The binder covers a patch of strands, loops and helix on a DUF1684 domain-containing protein from Bacteroidota, where nonpolar side chains lie among acidic ones. It is a 94-residue minibinder that meets this surface with helix 3, helix 4 and its tail loop.

Target sequence: MGRYWFLILMIFISCNGGKKYHDELKRLDVATAELLDIIEFQEELNESFRDPETSPLPDRLRKNFESLSFFEADTAYRIKARFERTPDAVPFLMPSTTDEQTIEVVYGIAHFELNGRQHQLEVYQTPALVTEKRYEDYLFLPFLDETNGDETYGGGRYIDLTIPQGDSILIDFNKAYNPYCVYNKKYSCPLVPRQNYLRTKVRAGVKDFVKE

Starting binder: ENNEELRELLEKIREALERLEENPDARQELEELIEELDGFPPGFTEHLKRALRRLLEQSDGEIPKEDIEQAEKIVAVYRKEMERVENGEYIIRR

Structure prediction before any mutation:
């Protein structure tokens, strides 16, 4: 009754295993595609740092550059946020690390849950870019979180987004990158607005740059 | 051409805002200049038009000087950024 009863029970569970097995393969396929998307972005970013025409690094640092440091890709930080459009927003001057200012407009507000908390982030459109065909759908997402000044740059990080087709926007924090002023002080970097501070650790995307 | 006309219009708007600090009669001139923005692509100009109209719609009829100065700065930066994009000097990753 003991050991063979377990084998009989396992046989009955096994009769349902075909459907469960198919569902698990489907989840694995989706997870693999999402992870490949993240890795492809991060390698594209590395290539841009190696290329003397696109790199933000001074030549001294670029010549020795191999790769950026990232957190391990984690699809838990790939968020489908509810996107609240703000079509009545007006332009404002975003301050930077220098005397330069830029024009930004709140395009919408992203609402999401992460690490057991509700968050929101303002997502910006840059009016000067709207007339460029290659940037007509570009959105700018600067953010701060509790990793800043420890595992990540103290001034926060950025994510490039595109205008979504529906009521949600995909925010993949694995695609967070550093402001270019981290790499060269010649760059003027927009300061992250105070409302774009996430009260959680976002352990995804680029880590702080360590100079040798 | 079209960008030159827009830059010229933005400068006239900035100058009208400057005059508005001292002279309420500049309000009508500014309203006319704002309407001229309709001759340009709305994707670029619509947010600026909305901001300028809100400035003029303040309920007590007297516009605070700092609000006028802020509008002047916005228009000036709009012109500067438009020029940077046209020259290929604006980059996404900053």
């Amino acid at each position: 009754m003991g050991r063979y009863w377990f084998l009989i029970l396992m046989i009955f569970i096994s009769c349902n295993g075909g459907k469960k097995y198919h569902d698990e393969l489907k989840r694995l396929d989706v997870a693999t595609a999402e992870l490949l998307d993240i890795i492809e972005f991060q390698e594209e970013l590395n290539e841009s740092f190696r290329d003397p025409e696109t790199s933000p690094l001074p030549d001294r640092l670029r010549k020795n550059f191999e790769s950026l440091s990232f957190f391990e890709a984690d699809t838990a930080y790939r968020i489908k946020a509810r996107f609240e459009r703000t079509p009545d927003a007006v332009p404002f001057l975003m301050p930077s690390t220098t005397d330069e200012q830029t024009i930004e407009v709140v395009y919408g507000i992203a609402h999401f849950e992460l690490n057991g908390r509700q968050h929101q982030l303002e997502v910006y459109q840059t009016p000067a870019l709207v007339t460029e065909k290659r940037y007509e759908d570009y959105l700018f997402l600067p953010f701060l979180d509790e990793t800043n000044g420890d595992e990540t740059y103290g001034g926060g990080r950025y994510i490039d987004l595109t205008i979504p087709q529906g009521d949600s926007i995909l925010i993949d924090f694995n695609k967070a990158y550093n402001p270019y002023c981290v790499y060269n002080k010649k760059y003027s970097c927009p300061l992250v607005p105070r409302q774009n501070y996430l009260r959680t650790k976002v352990r995804a995307g680029v880590k702080d740059f360590v100079k040798e | 051409e079209n960008n030159e006309e827009l830059r010229e219009l933005l400068e006239k708007i900035r100058e009208a805002l400057e005059r508005l600090e001292e002279n309420p009669d500049a309000r009508q001139e500014l309203e006319e200049l704002i309407e001229e923005l309709d001759g340009f692509p709305p994707g670029f100009t619509e947010h600026l038009k909305r901001a300028l109209r809100r400035l003029l719609e303040q309920s007590d009829g007297e516009i605070p000087k700092e609000d006028i100065e802020q509008a002047e700065k916005i228009v000036a930066v709009y012109r500067k950024e438009m020029e940077r994009v046209e020259n290929g000097e604006y980059i996404i990753r900053r």

All structures and binding outcomes here are computed, not measured. Each trial makes replacements in the template, the best binder so far.

## Trial 1: Position 47

Q: H47, on binder helix 3, rests against target P91 and V105. What is the predicted effect of H47->Y on binding?

A: None. Tyrosine keeps both contacts, suggesting that either ring can cover this nonpolar spot. The template stays as it is.

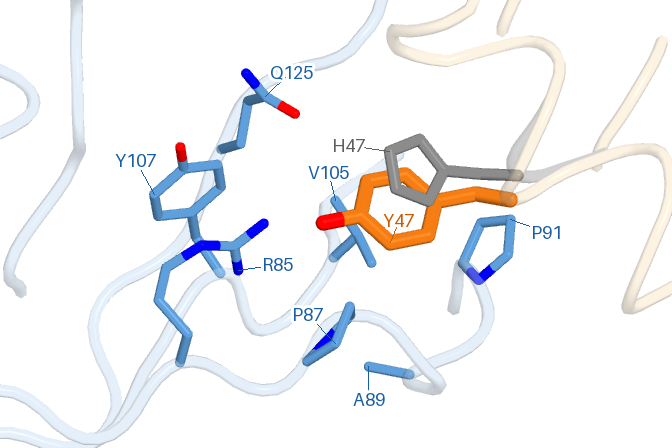
H47->Y near target P91 and V105, with the old side chain gray, the new one orange and target residues blue. Dashes in these pictures mark polar contacts in a single prediction; some don't hold up in repeat predictions, and the text doesn't count them.

## Trial 2: Positions 82 and 94

Q: Binder M82, on helix 4, grazes target A128, while R94, in the tail, grazes target Y180. Is M82->E + R94->Y expected to weaken or strengthen the grip?

A: Weaken it, so both are dropped. E82 still only brushes A128, while Y94 lies against target Y187, S188 and P190. Adding an acid and removing a base may suit this acidic target poorly, but neither replacement can be blamed alone.

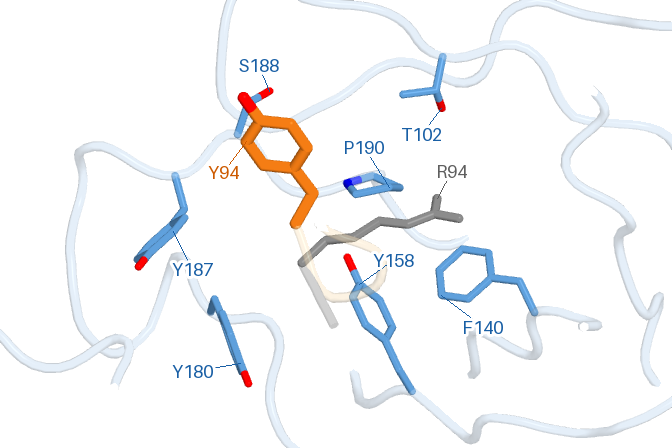
R94->Y with target Y180, Y187, S188 and P190.

## Trial 3: Position 93

Q: R93, in the binder's tail, leans on target Y177. Is R93->M predicted to improve on the template?

A: No, they are roughly equal, and R93 stays. Methionine meets target S188 instead, while binder I92 leaves target Y138. The tail appears to trade contacts without net benefit.

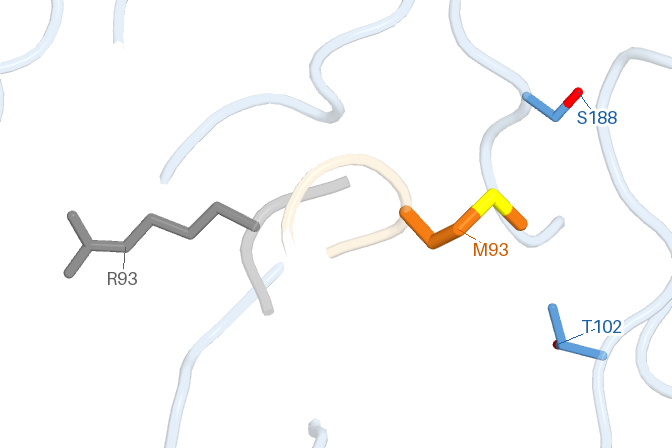
R93->M near target T102 and S188, with the old binder overlaid on the new pose.

## Trial 4: Positions 44 and 70

Q: Binder F44, on helix 3, contacts target P127 and T131, and Q70, on helix 4, skims target L93. What change in binding is predicted for F44->V + Q70->W?

A: Essentially none, so neither is kept. Valine touches target V130 and T131, and tryptophan hardly reaches target P91. A smaller nonpolar group may suffice at 44, though the two effects could offset each other.

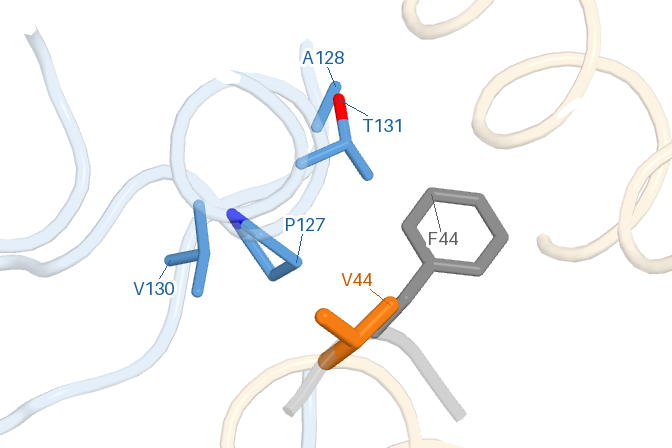
F44->V beside target P127, V130 and T131.

## Trial 5: Positions 47 and 50

Q: On binder helix 3, H47 covers target P91 and V105, while R50 lies along target D88 and V90 and hydrogen-bonds to the P87 backbone. Does H47->L + R50->K loosen or tighten the modelled grip?

A: Neither, and the template stands. Leucine keeps histidine's partners, and lysine exchanges arginine's contacts for a salt bridge with D88. Nearby packing also rearranges, and the gains and losses may cancel.

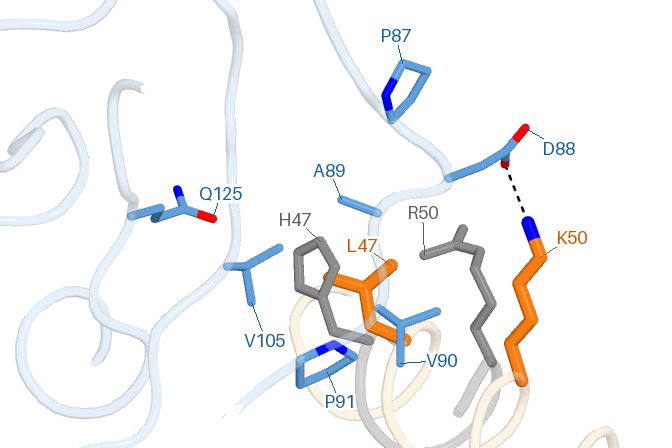
H47->L + R50->K with target P87, D88, V90, P91 and V105.

## Trial 6: Position 43

Q: G43, on binder helix 3, scarcely reaches target V130. Is G43->K a predicted improvement on the template?

A: Yes, a large one, and it becomes the template. Lysine lies against V130 and forms a salt bridge with target E136. Its hydrocarbon stem probably suits the valine while its charged tip reaches the acid, outweighing some packing lost by binder F44 and Y78.

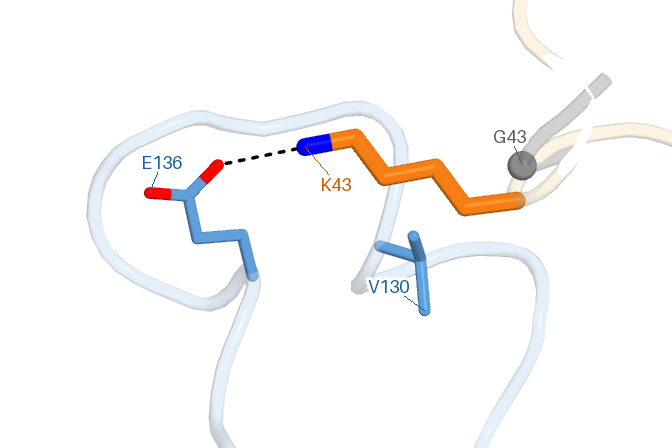
G43->K with target V130 and E136.

## Trial 7: Positions 77 and 94

Q: Binder V77, on helix 4, nestles against target L93, T102 and I103, while R94 brushes target Y177 and Y180. What is the computed effect of V77->I + R94->Q on binding?

A: None to speak of, so neither is adopted. Isoleucine retains only I103, and the Q94 backbone hydrogen-bonds to that of Y180. Extra bulk at 77 seems to buy no extra packing.

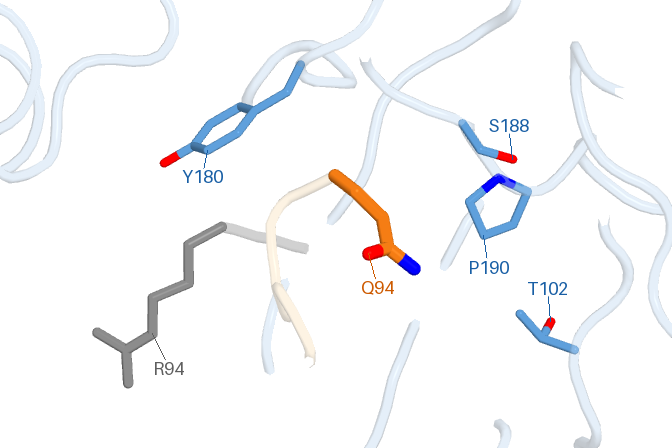
R94->Q near target Y180, S188 and P190, with the old binder overlaid on the new pose.

## Trial 8: Positions 44 and 93

Q: Binder F44 now sits against target V130 and T131, and R93 against target Y177. Is F44->Y + R93->H predicted to weaken or strengthen binding?

A: Neither, leaving the template unchanged. Tyrosine keeps both partners, while histidine only skims target Y138, Y158 and Y177. The added hydroxyl and shorter tail residue seem tolerable together.

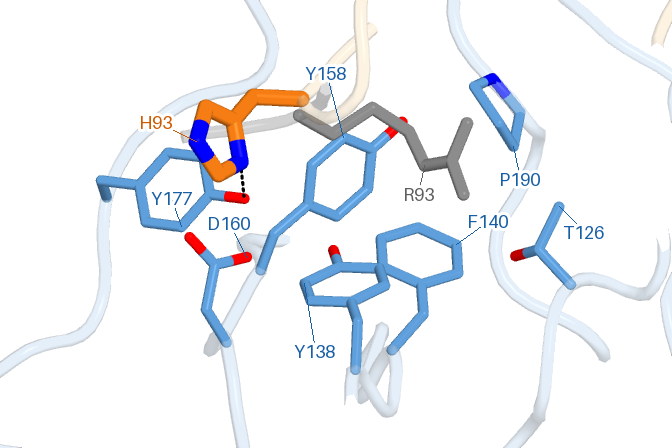
R93->H among target Y138, Y158 and Y177.

## Trial 9: Position 94

Q: Binder R94 has only glancing contact with target Y177 and Y180. Is R94->Q alone expected to improve on the template?

A: No, it is about level, and R94 stays. Q94 touches target S188 and hydrogen-bonds to the backbones of Y180 and S188. Such bonds at a chain end may do little more than replace bonds to water.

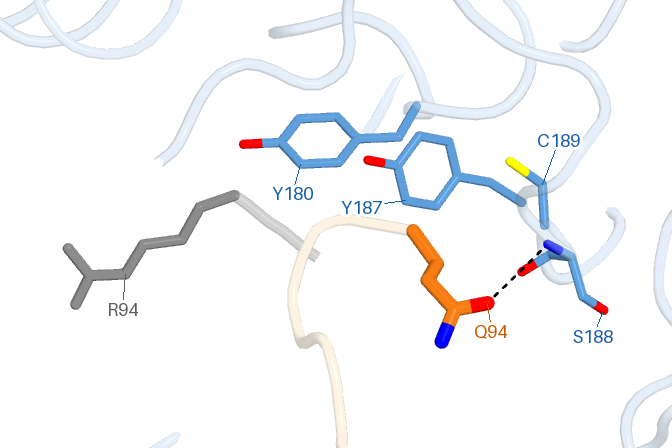
R94->Q near target Y180, Y187 and S188, with the old binder overlaid on the new pose.

## Trial 10: Position 12

Q: K12, on binder helix 1, has no lasting partner on the target. What binding consequence is predicted for K12->R?

A: None, so K12 remains. Arginine keeps the charge and also finds no partner, which probably explains the tie.

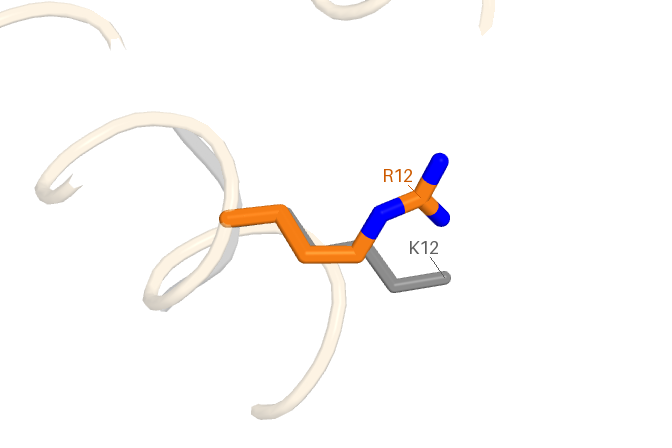
K12->R, with no target residue near enough to draw.

## Trial 11: Position 84

Q: R84, on binder helix 4, forms a salt bridge with target E100. Does R84->K weaken or strengthen the predicted grip?

A: Neither, and R84 is retained. Lysine makes the same bridge, suggesting that either positive side chain serves.

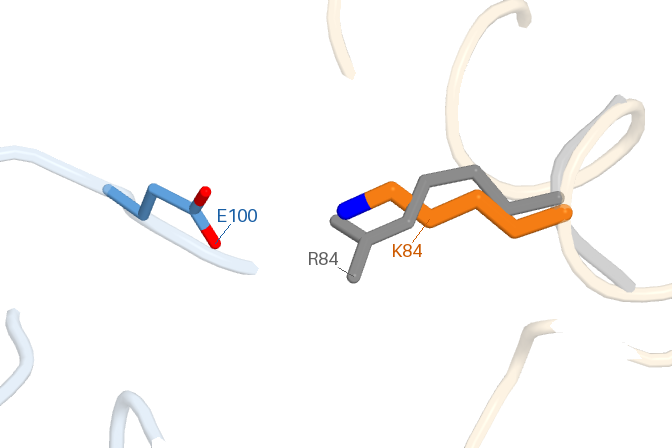
R84->K beside target E100.

## Trial 12: Positions 90 and 91

Q: In the binder's tail, Y90 rests on target L129, and I91 on target Y180 and Y187. Is Y90->F + I91->G predicted to improve on the template?

A: Yes, and both are carried forward. Phenylalanine contacts target T126 as well as L129, glycine just brushes target L129 and Y135, and binder M82 gains target T131. A more flexible tail may help the less polar ring settle, but the two contributions cannot be separated.

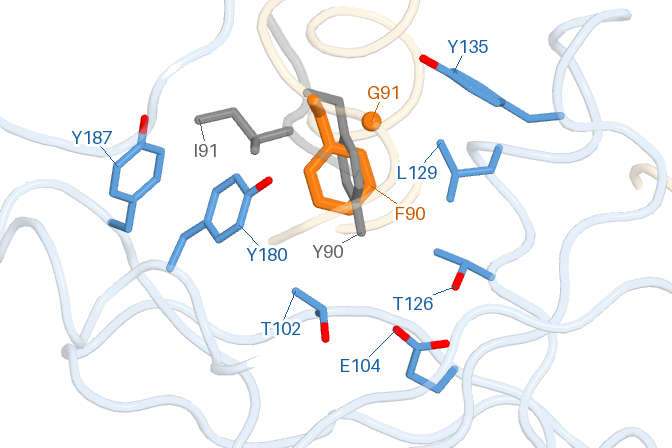
Y90->F + I91->G with target T126, L129, Y135, Y180 and Y187.

## Trial 13: Position 54

Q: R54, on binder helix 3, hydrogen-bonds to the backbone of target D88 and leans on target V90. What is predicted for binding with R54->F?

A: Decline, so R54 stays. Phenylalanine makes no stable contact with the target. This loop probably calls for arginine's reach and hydrogen-bond donors, which the ring lacks.

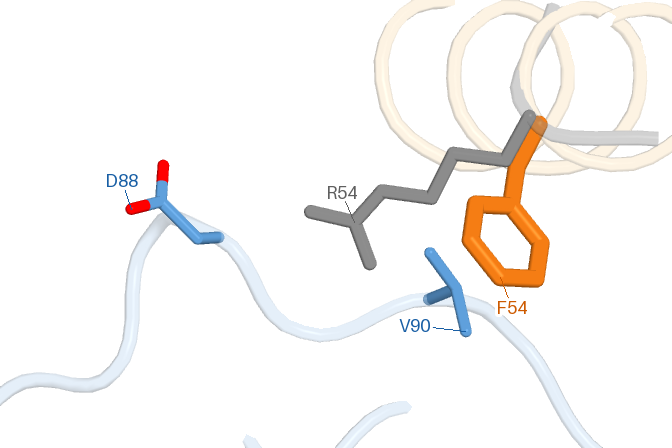
R54->F with target D88 and V90.

## Trial 14: Position 81

Q: E81, on binder helix 4, touches target T102 and hydrogen-bonds to the backbone of target I103. Does E81->Y loosen or tighten the modelled grip?

A: It loosens it greatly and is discarded. Tyrosine contacts target T102, I103 and A128, but the hydrogen bond disappears, the binder shifts, and its R50 loses target D88 and A89. The bulky ring likely cannot mimic a carboxylate anchored to the strand's backbone.

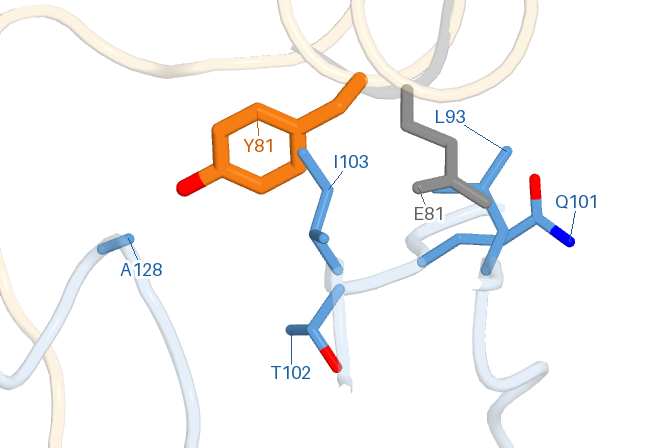
E81->Y near target T102, I103 and A128, with the old binder overlaid on the new pose.

## Trial 15: Positions 73 and 92

Q: Binder K73, on helix 4, touches target L93 and hydrogen-bonds to target Q101, while I92, in the tail, meets target Y135 and Y138. Is K73->R + I92->P a predicted improvement?

A: No, it roughly ties, and neither is kept. Arginine holds L93 but loses the hydrogen bond, while proline keeps both tyrosines and adds target L129. These changes may balance.

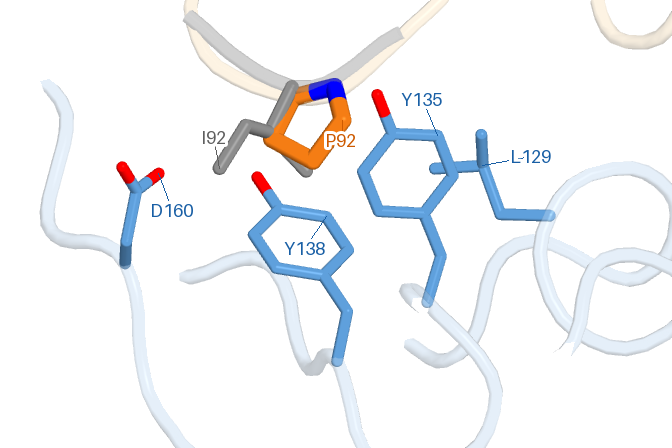
I92->P with target L129, Y135 and Y138.

## What the target wants

The best design carries G43->K + Y90->F + I91->G. It is predicted to bind far better than the start, with a confidently modelled interface.

Final binder: ENNEELRELLEKIREALERLEENPDARQELEELIEELDGFPPKFTEHLKRALRRLLEQSDGEIPKEDIEQAEKIVAVYRKEMERVENGEFGIRR

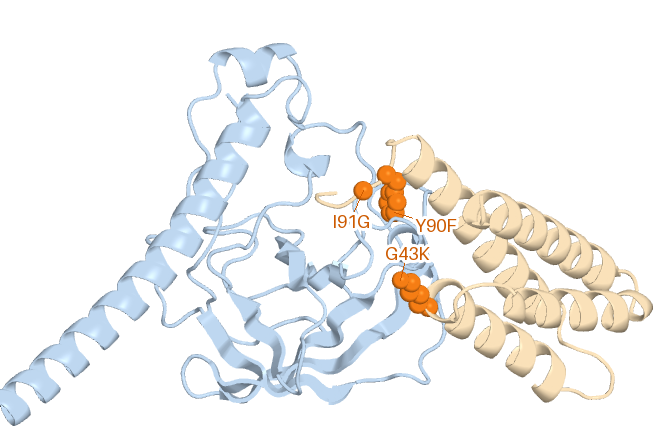
The final complex, with the target pale blue, the binder pale orange and side chains that differ from the start as orange spheres.

The predictions favor nonpolar packing secured by well-placed charged side chains. On the binder, these are lysine at 43 for target V130 and E136, arginine at 54 for the target D88 backbone, and glutamate at 81 for the target I103 backbone. Either arginine or lysine at 84 pairs with target E100.

Binder I74 and V77 cover target L93 and I103, while positions 44 and 47 accept the aromatic and aliphatic alternatives tried, mostly in paired replacements. In the tail, the predictions favor F90 and G91 together beside target L129, whereas extra contacts at 94 bring no evident gain.

They disfavor aromatic rings in place of the backbone-binding side chains at 54 and 81, as well as the combination M82->E + R94->Y.